The target is a CobB/CobQ-like glutamine amidotransferase domain-containing protein from Coriobacteriaceae, and the binder is a nanobody. Residues are numbered sequentially along each chain as shown.

Target sequence: MMARPVIESLFPEFCNQGGDNGNMMYLRASLPEAEVIETGFTDEPAFATRDVDFIYLGYMTEEEQELVAAKLMPLRDRLIELVNAGCTMLFTGNAAELLGEGITIADGHVVPGLRLFDFTCTQDLSDRIVEVFLGRFEGEQDASARVPAEESAAAQGALEIVGYKIQFTRARTGGGTAAFAGAQPFCTAEVGFGLNRESRLEGFRYKNLFATWLCGPLLPLNPLFTEYLMARMGCRSEAAFRSEALAAYAKRLEEFRTPGITMPI

Starting nanobody, the first baseline: QVQLQESGGGLVQPGGSLRLSCAASGSISSLDFMGWYRQAPGKQREPVAISFSEPMIVYAEPVKGRFTISRDNAQNKVYLQMNSLKPEDTAVYYCWLLILRIFRESWGQGTQVTVSS

Structure prediction before any mutation:
Amino acid sequence: MMARPVIESLFPEFCNQGGDNGNMMYLRASLPEAEVIETGFTDEPAFATRDVDFIYLGYMTEEEQELVAAKLMPLRDRLIELVNAGCTMLFTGNAAELLGEGITIADGHVVPGLRLFDFTCTQDLSDRIVEVFLGRFEGEQDASARVPAEESAAAQGALEIVGYKIQFTRARTGGGTAAFAGAQPFCTAEVGFGLNRESRLEGFRYKNLFATWLCGPLLPLNPLFTEYLMARMGCRSEAAFRSEALAAYAKRLEEFRTPGITMPI
Amino acid sequence: QVQLQESGGGLVQPGGSLRLSCAASGSISSLDFMGWYRQAPGKQREPVAISFSEPMIVYAEPVKGRFTISRDNAQNKVYLQMNSLKPEDTAVYYCWLLILRIFRESWGQGTQVTVSS
Repeated sequence: MMARPVIESLFPEFCNQGGDNGNMMYLRASLPEAEVIETGFTDEPAFATRDVDFIYLGYMTEEEQELVAAKLMPLRDRLIELVNAGCTMLFTGNAAELLGEGITIADGHVVPGLRLFDFTCTQDLSDRIVEVFLGRFEGEQDASARVPAEESAAAQGALEIVGYKIQFTRARTGGGTAAFAGAQPFCTAEVGFGLNRESRLEGFRYKNLFATWLCGPLLPLNPLFTEYLMARMGCRSEAAFRSEALAAYAKRLEEFRTPGITMPI
Repeated sequence: QVQLQESGGGLVQPGGSLRLSCAASGSISSLDFMGWYRQAPGKQREPVAISFSEPMIVYAEPVKGRFTISRDNAQNKVYLQMNSLKPEDTAVYYCWLLILRIFRESWGQGTQVTVSS
């Protein structure tokens, strides 16, 4: 029997663009017994000194990215320690960009990243990616999972991930050093783009750390991925509103597979 | 572009009730996200109630059991029934719509709710 999960929501007053508050609201509804710590931007994050089972950081403004990067930089080694110990983490939207080497701003200078993953970002505010996204998430056989992989539905097959991408940057892998060598993509795009307009590889994963530009917000759109994520925390709970969420998910899948789907300007 | 228009705000005594209404200028799918946010003086805007689809509704902890969101997709409206109002519910309340297919947020102009004796 797993103890009550401890979930930390980082800077929810900042990092909630594009409806990303919905990720934590849905997760909280799915895990009503969880201890939820809401860490404000002026607070010291709880994970700095205690173990937590899940850390969330959501989509923010570009000005907020620089502030949040500076706030998290002194905690880089602690984050690495927690990931290696099996803590589950989700970074959505442009929060994912903070985990790379840096973001080159339109005027040419660089906002330093945490260097957890080996990628760089180049900002282009004049050419924003705004699109629907359908991708394939493949579960993996990972000894760090708190629920044995052979018992997970995702361990054998792919989950289809529906989402939306609003991305001001183009990300490219390689050329640097990062804490998590051997990181894998989060998913592979079937509709839409991944890291940039030339790539179908979206986001990054290492152990139970997930980073993705997807929003929408991600979790309510994807009840099966939400359950996979909860299993990584050691929770065998069903996603909130499971039957209704699956029905909505199925309808969205059908829509996203429609030939000729485009985003209106 | 979908436009949102709130109504129903006002001054109410603690323990009272108000019903906010939001009319959308265009069609709303049962799969679009709709909801209410609020912004108290000196605070950031925060979610109050979100409908992720017609039956999938989540509430912020301070309002659970007191507030009820509902949707009328045929009329392109969303409502917020607010009961047992407290002074800390005083805020500007904003209707919110996320049209998922095109990922476009729309916000209303806001309606003031003031709870005081």

Every structure and every outcome below is computed, not measured, so real binding could turn out differently in an experiment.

## Arg101 to Ser with Phe103 to Tyr

What happens when two CDR3 residues change together, Arg101 to Ser and Phe103 to Tyr? The pair is predicted to be neutral, and the baseline stays as it was. In the baseline, the binder's Arg101 forms a salt bridge with the target's Glu255, and Ser101 makes no lasting contact in its place. Tyr103 still lies against the target's Tyr164, Ile166, Cys215 and Gly216, as Phe103 did, and its side chain adds a hydrogen bond to the backbone of Gly18. That new bond may offset the lost salt bridge, but a paired trial cannot show it.

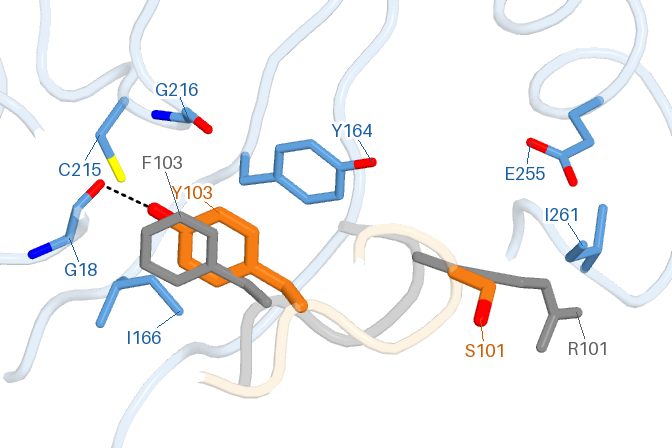
Arg101 to Ser and Phe103 to Tyr, old side chains gray and new ones orange, near the target's Gly18, Tyr164, Ile166, Cys215, Gly216, Glu255 and Ile261 in blue. Throughout, dashed lines are the polar contacts of just the one model drawn; the discussion ignores those that don't recur across predictions.

## Ser53 to Lys

Can CDR2 carry a long, charged side chain at position 53, with Ser53 to Lys? This replacement is predicted to be strongly deleterious, so the baseline is kept. Ser53 is small and only grazes the target's Ala248 and Arg252. With Lys53, the model no longer settles on a reliable placement at the interface. A likely reason is charge: lysine brings a positive group towards Arg252, which is also positive.

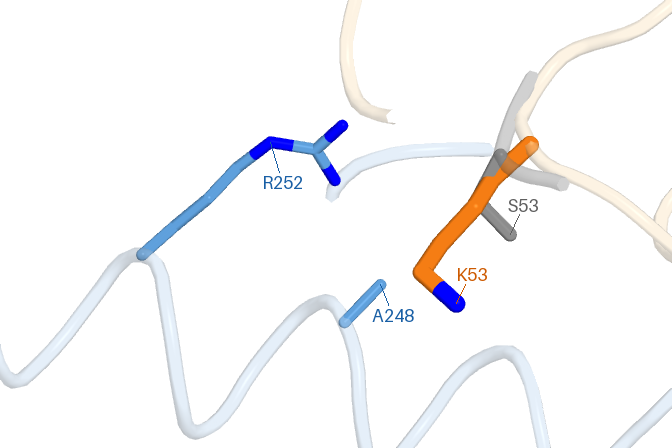
Ser53 to Lys, shown beside the target's Ala248 and Arg252.

## Leu100 to Arg

Does a positive charge suit the middle of CDR3, with Leu100 to Arg? The variant is a far poorer predicted binder, and the baseline holds. Arg100 keeps what Leu100 had, a hydrogen bond from its backbone to the target's Tyr164 and side-chain contact with the same residue. What is new is its charge, now close to the target's Arg252. Repulsion between the two probably contributes to the loss. The binder's Phe52 also loses its backbone hydrogen bond to Arg252.

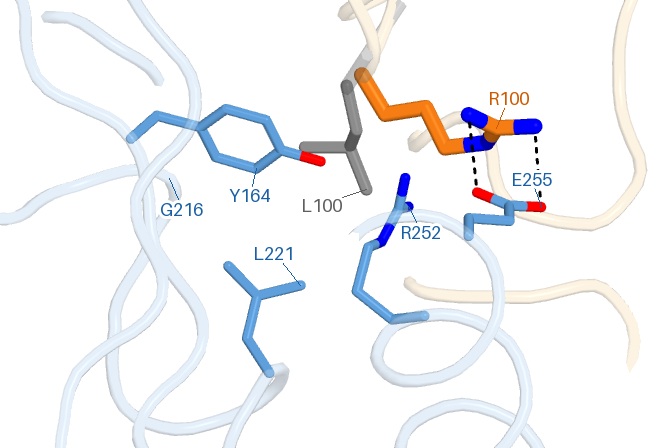
Leu100 to Arg, with the target's Tyr164, Gly216, Leu221, Arg252 and Glu255.

## Met56 to His with Arg101 to Lys

What if Met56 to His in CDR2 is combined with Arg101 to Lys in CDR3? Together they are predicted to be strongly deleterious, and the baseline is unchanged. Met56 nestles among the target's Tyr26, Phe241, Glu244 and Ala245, while Arg101 pairs with Glu255. The model finds no trustworthy placement for the variant, so there are no new contacts to interpret. Lysine keeps the positive charge at 101, and histidine is more polar than methionine, which may suit this largely greasy pocket less well. The trial cannot say which replacement does the damage.

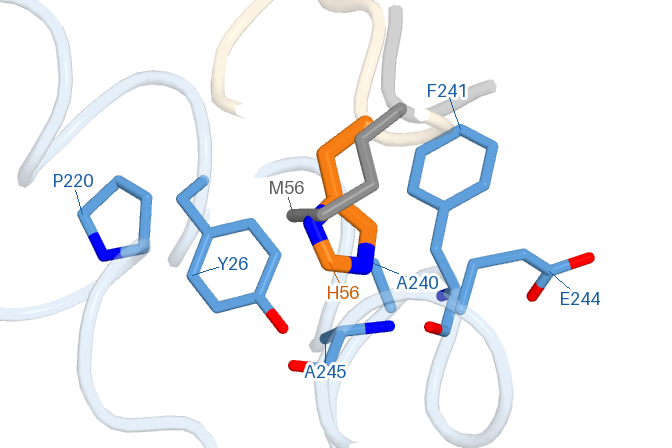
Met56 to His, with the variant laid onto the earlier design's pose, near the target's Tyr26, Pro220, Ala240, Phe241, Glu244 and Ala245.

## Leu100 to Lys

Does the other common positive side chain fare differently at this position, with Leu100 to Lys? It too is predicted to be strongly deleterious, and the baseline remains in place. Lys100 still touches the target's Tyr164 but gives up the backbone hydrogen bond to it. In exchange, its side chain bonds to the backbone of Gly216, and the binder's Ser53 gains a hydrogen bond to Arg252. These polar gains do not rescue the prediction. As with arginine, a charged group seems a poor substitute for a greasy one here.

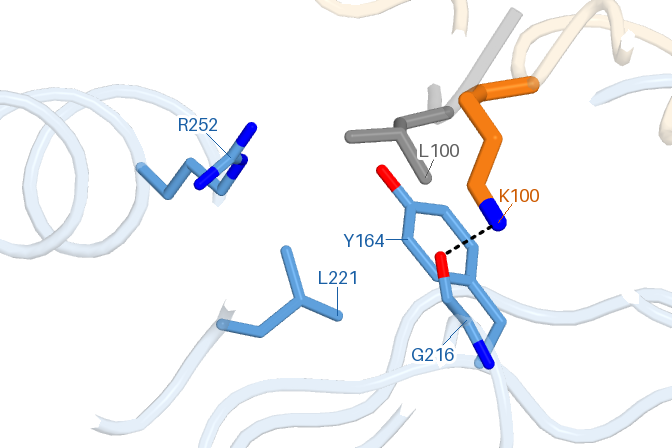
Leu100 to Lys, with the target's Tyr164, Gly216, Leu221 and Arg252.

## Leu31 to Phe with Phe52 to Tyr

Can the two loops be reshaped together, with Leu31 to Phe in CDR1 and Phe52 to Tyr in CDR2? The pair makes a far poorer predicted binder, so the baseline stands. The whole pose shifts. Leu31 had rested on the target's Ala248, Lys251 and Arg252, whereas Phe31 meets Arg252, Glu255 and Pro264. Phe52 had sat against Gly22, Tyr26 and Pro220, whereas Tyr52 keeps only Pro220 and adds Pro217. Both residues also lose backbone hydrogen bonds to Arg252. The added bulk at 31 and the added polarity at 52 are both possible causes, and the trial does not separate them.

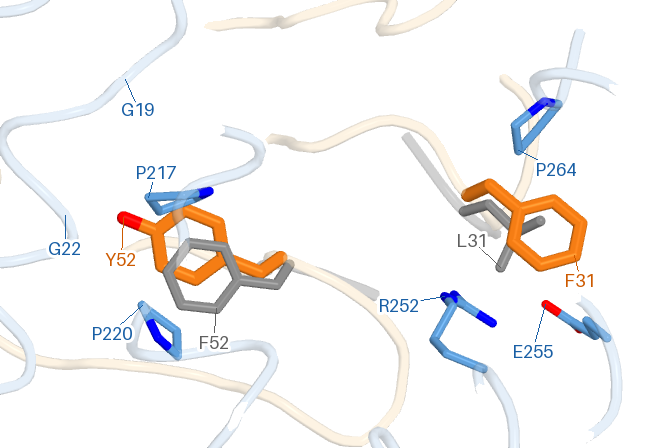
Leu31 to Phe and Phe52 to Tyr, with the old binder laid onto the new pose, near the target's Gly19, Gly22, Pro217, Pro220, Arg252, Glu255 and Pro264.

## Pro55 to Gly with Ile57 to Leu

What do two changes at the edge of CDR2 do, with Pro55 to Gly and Ile57 to Leu? The pair is predicted to be beneficial, and this variant becomes the new baseline, carrying Gly55 and Leu57. The contacts do not explain why. Pro55 rests on the target's Glu244, while Gly55 makes only slight contact with Glu244 and Phe241. Position 57 grazes Phe241 before and after. The gain belongs to the pair, since neither replacement is tested alone.

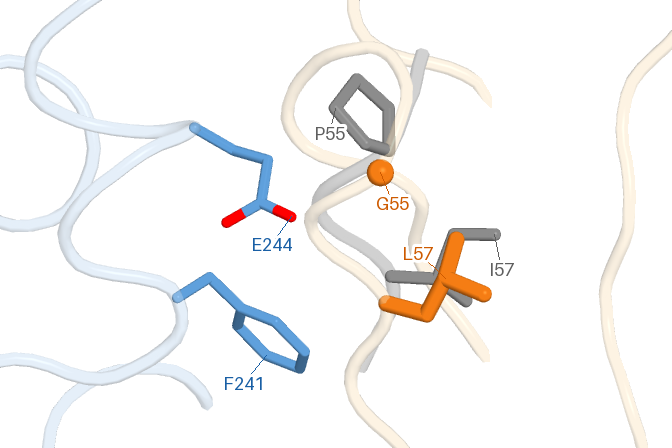
Pro55 to Gly and Ile57 to Leu, beside the target's Phe241 and Glu244.

## Phe103 to Asp

Could a negative charge replace the aromatic ring in CDR3, with Phe103 to Asp? The replacement is predicted to be deleterious, and the baseline is retained. Asp103 does find a partner, a salt bridge with the target's Arg128, and it touches Val130 and Ile166. But it gives up Phe103's contacts with Gly18, Tyr164, Cys215 and Gly216. The likely reading is that one salt bridge does not repay the loss of a broad, greasy surface.

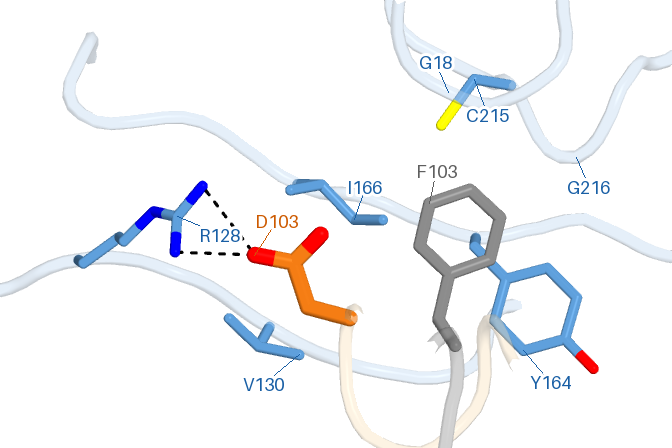
Phe103 to Asp, with the target's Gly18, Arg128, Val130, Tyr164, Ile166, Cys215 and Gly216.

## Leu31 to Arg with Leu57 to Phe

Would CDR1 gain from reaching an acidic residue, with Leu31 to Arg, while Leu57 to Phe enlarges CDR2? The two together are predicted to be strongly deleterious, leaving the baseline as it was. Arg31 forms a salt bridge with the target's Glu255, but loses Leu31's contacts with Ala248, Lys251 and Arg252. Phe57 grazes Phe241 just as Leu57 did. One plausible cost is placing a positive charge in a neighborhood that already holds Lys251 and Arg252, though the share of each replacement is unknown.

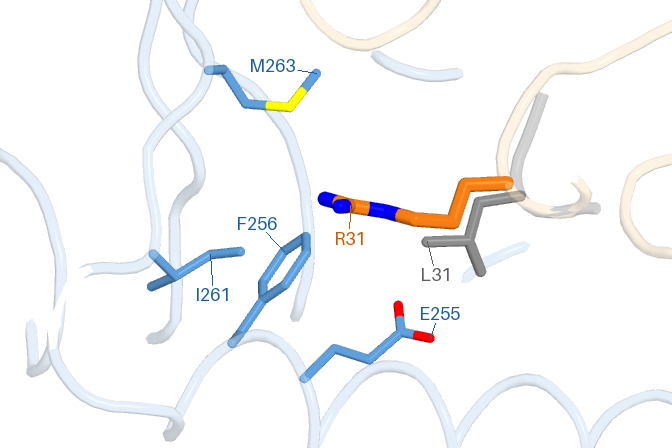
Leu31 to Arg, with the old binder laid onto the new pose, near the target's Glu255, Phe256, Ile261 and Met263.

## Phe103 to Tyr

How does Phe103 to Tyr behave on its own, in the current baseline? It is predicted to be neutral, so the baseline does not change. Tyr103 again stays against the target's Tyr164, Ile166, Cys215 and Gly216, and its side chain again bonds to the backbone of Gly18. The ring is preserved, which probably matters more than the added hydroxyl. In this model the binder's Arg101 also forms its salt bridge with Glu255, and Ser53 bonds to Arg252, yet neither contact lifts the prediction.

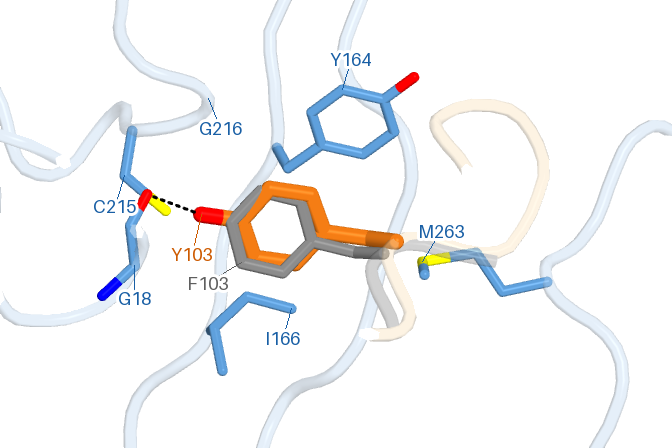
Phe103 to Tyr, with the target's Gly18, Tyr164, Ile166, Cys215, Gly216 and Met263.

## Ile50 to Gly

How much does one greasy side chain at the start of CDR2 matter, with Ile50 to Gly? The variant is a far poorer predicted binder, and the baseline is kept. Ile50 sits against the target's Met25. Gly50 has no side chain to offer and merely grazes it. Losing that hydrophobic contact is the simplest explanation, and the binder's Trp96, which now meets Gly19, does not make up for it.

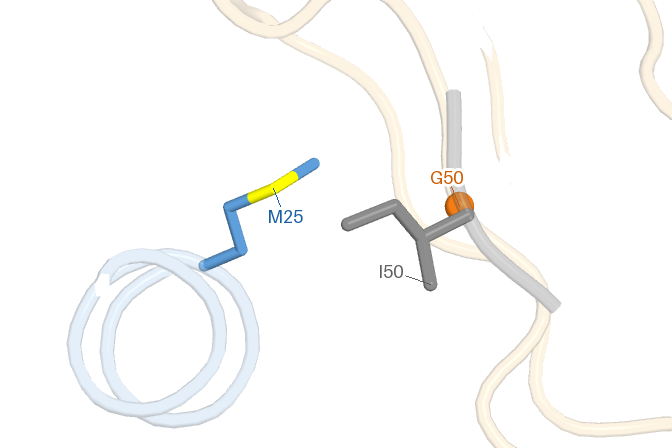
Ile50 to Gly, beside the target's Met25.

## Leu57 to Gly

Is the side chain at position 57 needed at all, given Leu57 to Gly? Removing it is predicted to be deleterious, and the baseline keeps Leu57. The contacts give little clue, because both residues only skim the target's Phe241. Whatever leucine contributes here, it is not visible as a lost contact.

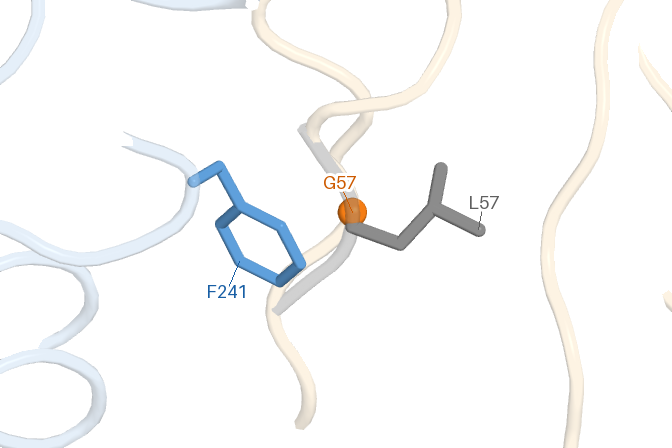
Leu57 to Gly, beside the target's Phe241.

## Phe52 to Glu with Ile102 to Arg

Can two greasy positions be swapped for charged ones, with Phe52 to Glu in CDR2 and Ile102 to Arg in CDR3? The pair is predicted to be strongly deleterious, and the baseline stays. Phe52 lies against the target's Gly22, Tyr26 and Pro220, and Ile102 against Ile265. The variant has no dependable modelled placement. Charge in greasy surroundings is a reasonable suspect at both sites, but the trial cannot divide the blame.

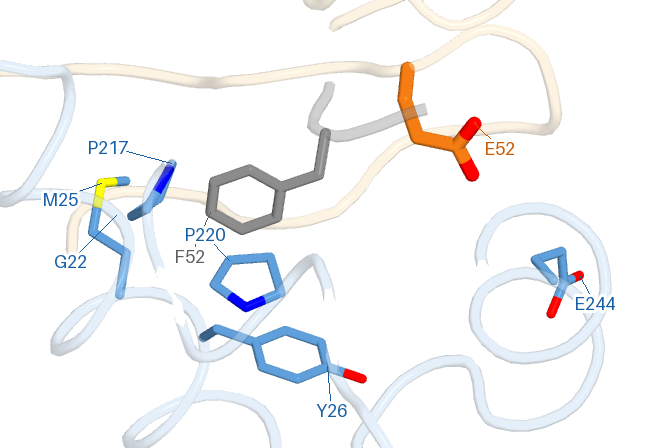
Phe52 to Glu, with the variant laid onto the earlier design's pose, near the target's Gly22, Met25, Tyr26, Pro217, Pro220 and Glu244.

## Leu100 to Ile

What if position 100 changes shape but stays greasy, with Leu100 to Ile? This time the replacement is predicted to be neutral, and the baseline is not replaced. Ile100 keeps both the backbone hydrogen bond to the target's Tyr164 and the side-chain contact with it, and also reaches Leu221. Two uncharged, similarly sized side chains appear interchangeable here, unlike the lysine and arginine tried earlier.

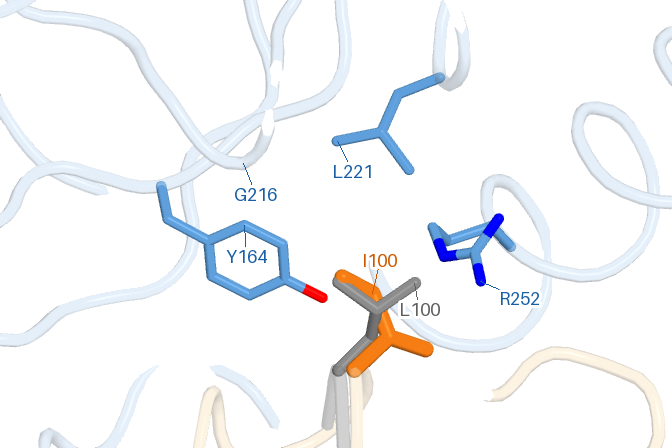
Leu100 to Ile, with the target's Tyr164, Gly216, Leu221 and Arg252.

## Gly55 to Val with Met56 to Ala

Can bulk move from one CDR2 position to its neighbor, with Gly55 to Val and Met56 to Ala? The result is a far poorer predicted binder, and the baseline survives. Val55 regains firm contact with the target's Glu244. Ala56, however, retains only Phe241 from Met56's set of Tyr26, Phe241, Glu244 and Ala245. The shorter side chain at 56 probably leaves greasy surface uncovered, although Val55 may also contribute to the loss.

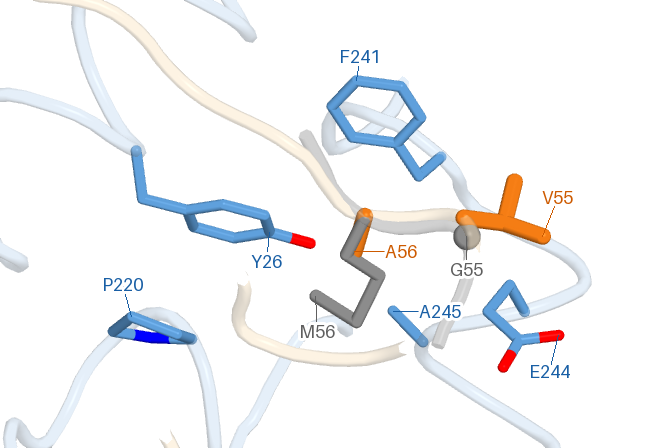
Met56 to Ala and Gly55 to Val, with the target's Tyr26, Pro220, Phe241, Glu244 and Ala245.

## Phe33 to Pro

Does CDR1 need its aromatic ring, or will Phe33 to Pro serve? The replacement is predicted to be beneficial, and the variant becomes the new baseline. Phe33 touches the target's Pro217 and Leu221, while Pro33 makes only slight contact with Gly216. Elsewhere, the binder's Phe52 gains Pro217, Met56 gains Pro220 and Trp96 gains Gly19. There are losses too: Leu100's backbone hydrogen bond to Tyr164, and Phe103's contacts with Tyr164 and Gly216. Perhaps the smaller residue lets its neighbors settle closer to the target.

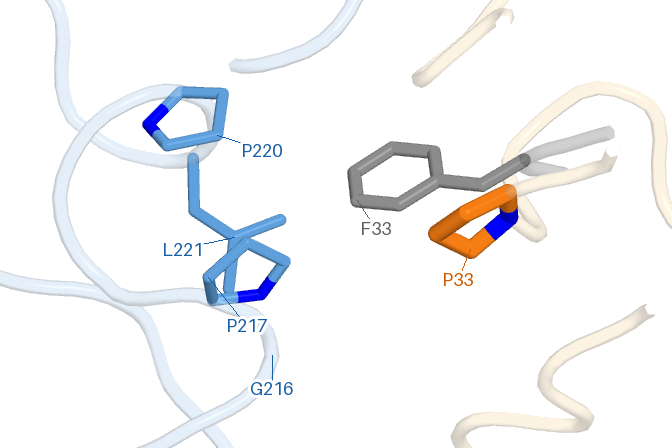
Phe33 to Pro, with the target's Gly216, Pro217, Pro220 and Leu221.

## Tyr59 to Asn

Does the binder's Tyr59, at the end of CDR2, need to be aromatic, or will Tyr59 to Asn do? The swap is predicted to be neutral, so the baseline is unchanged. Both side chains only brush the target's Met25. Contacts elsewhere are traded: Val58 gains Phe241 and Phe103 gains Tyr164, while Phe52 loses Tyr26, Glu61 loses its salt bridge with Arg28, and Phe103 loses the target's own Tyr59. With so little direct contact at this position, tolerance is unsurprising.

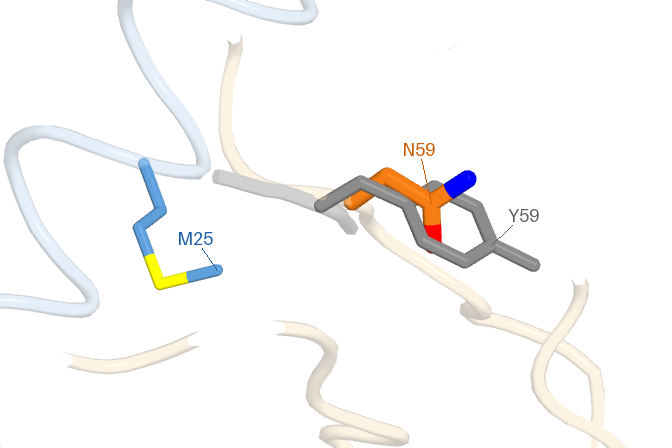
Tyr59 to Asn, beside the target's Met25.

## What this target wants from a binder

The best design overall is the starting nanobody with Phe33 to Pro, Pro55 to Gly and Ile57 to Leu. It is predicted to be a far better binder than the start.

Final sequence: QVQLQESGGGLVQPGGSLRLSCAASGSISSLDPMGWYRQAPGKQREPVAISFSEGMLVYAEPVKGRFTISRDNAQNKVYLQMNSLKPEDTAVYYCWLLILRIFRESWGQGTQVTVSS

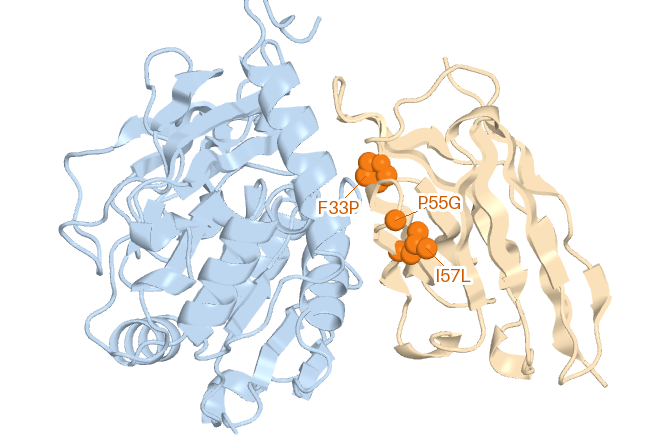
The whole final complex, with the target in pale blue, the binder in pale orange and the side chains that differ from the start as orange spheres.

The predictions favor a greasy core made mostly by CDR2 and CDR3. Position 50 needs a hydrophobic side chain against the target's Met25. Phe52 and Met56 cover the area around Tyr26 and Pro220, with Met56 also reaching Phe241. Every change tried at these two positions scores far worse, but always alongside another replacement, so their importance is likely but not isolated.

In CDR3, position 100 accepts leucine or isoleucine but not lysine or arginine. Position 103 favors an aromatic ring, phenylalanine or tyrosine, over aspartate. In CDR1, Leu31 lies against Ala248, Lys251 and Arg252, and both paired trials that replace it do badly. Proline is favored over phenylalanine at 33.

Charge helps only in places. Arg101 can pair with Glu255, and Glu61 with Arg28, but neither salt bridge looks decisive: losing the first alongside Phe103 to Tyr, or the second with Tyr59 to Asn, leaves the prediction level. Above all, avoid new positive charge near Arg252, as at positions 53 and 100. At the edge of CDR2, Gly55 and Leu57 are favored as a pair, and glycine at 57 is not.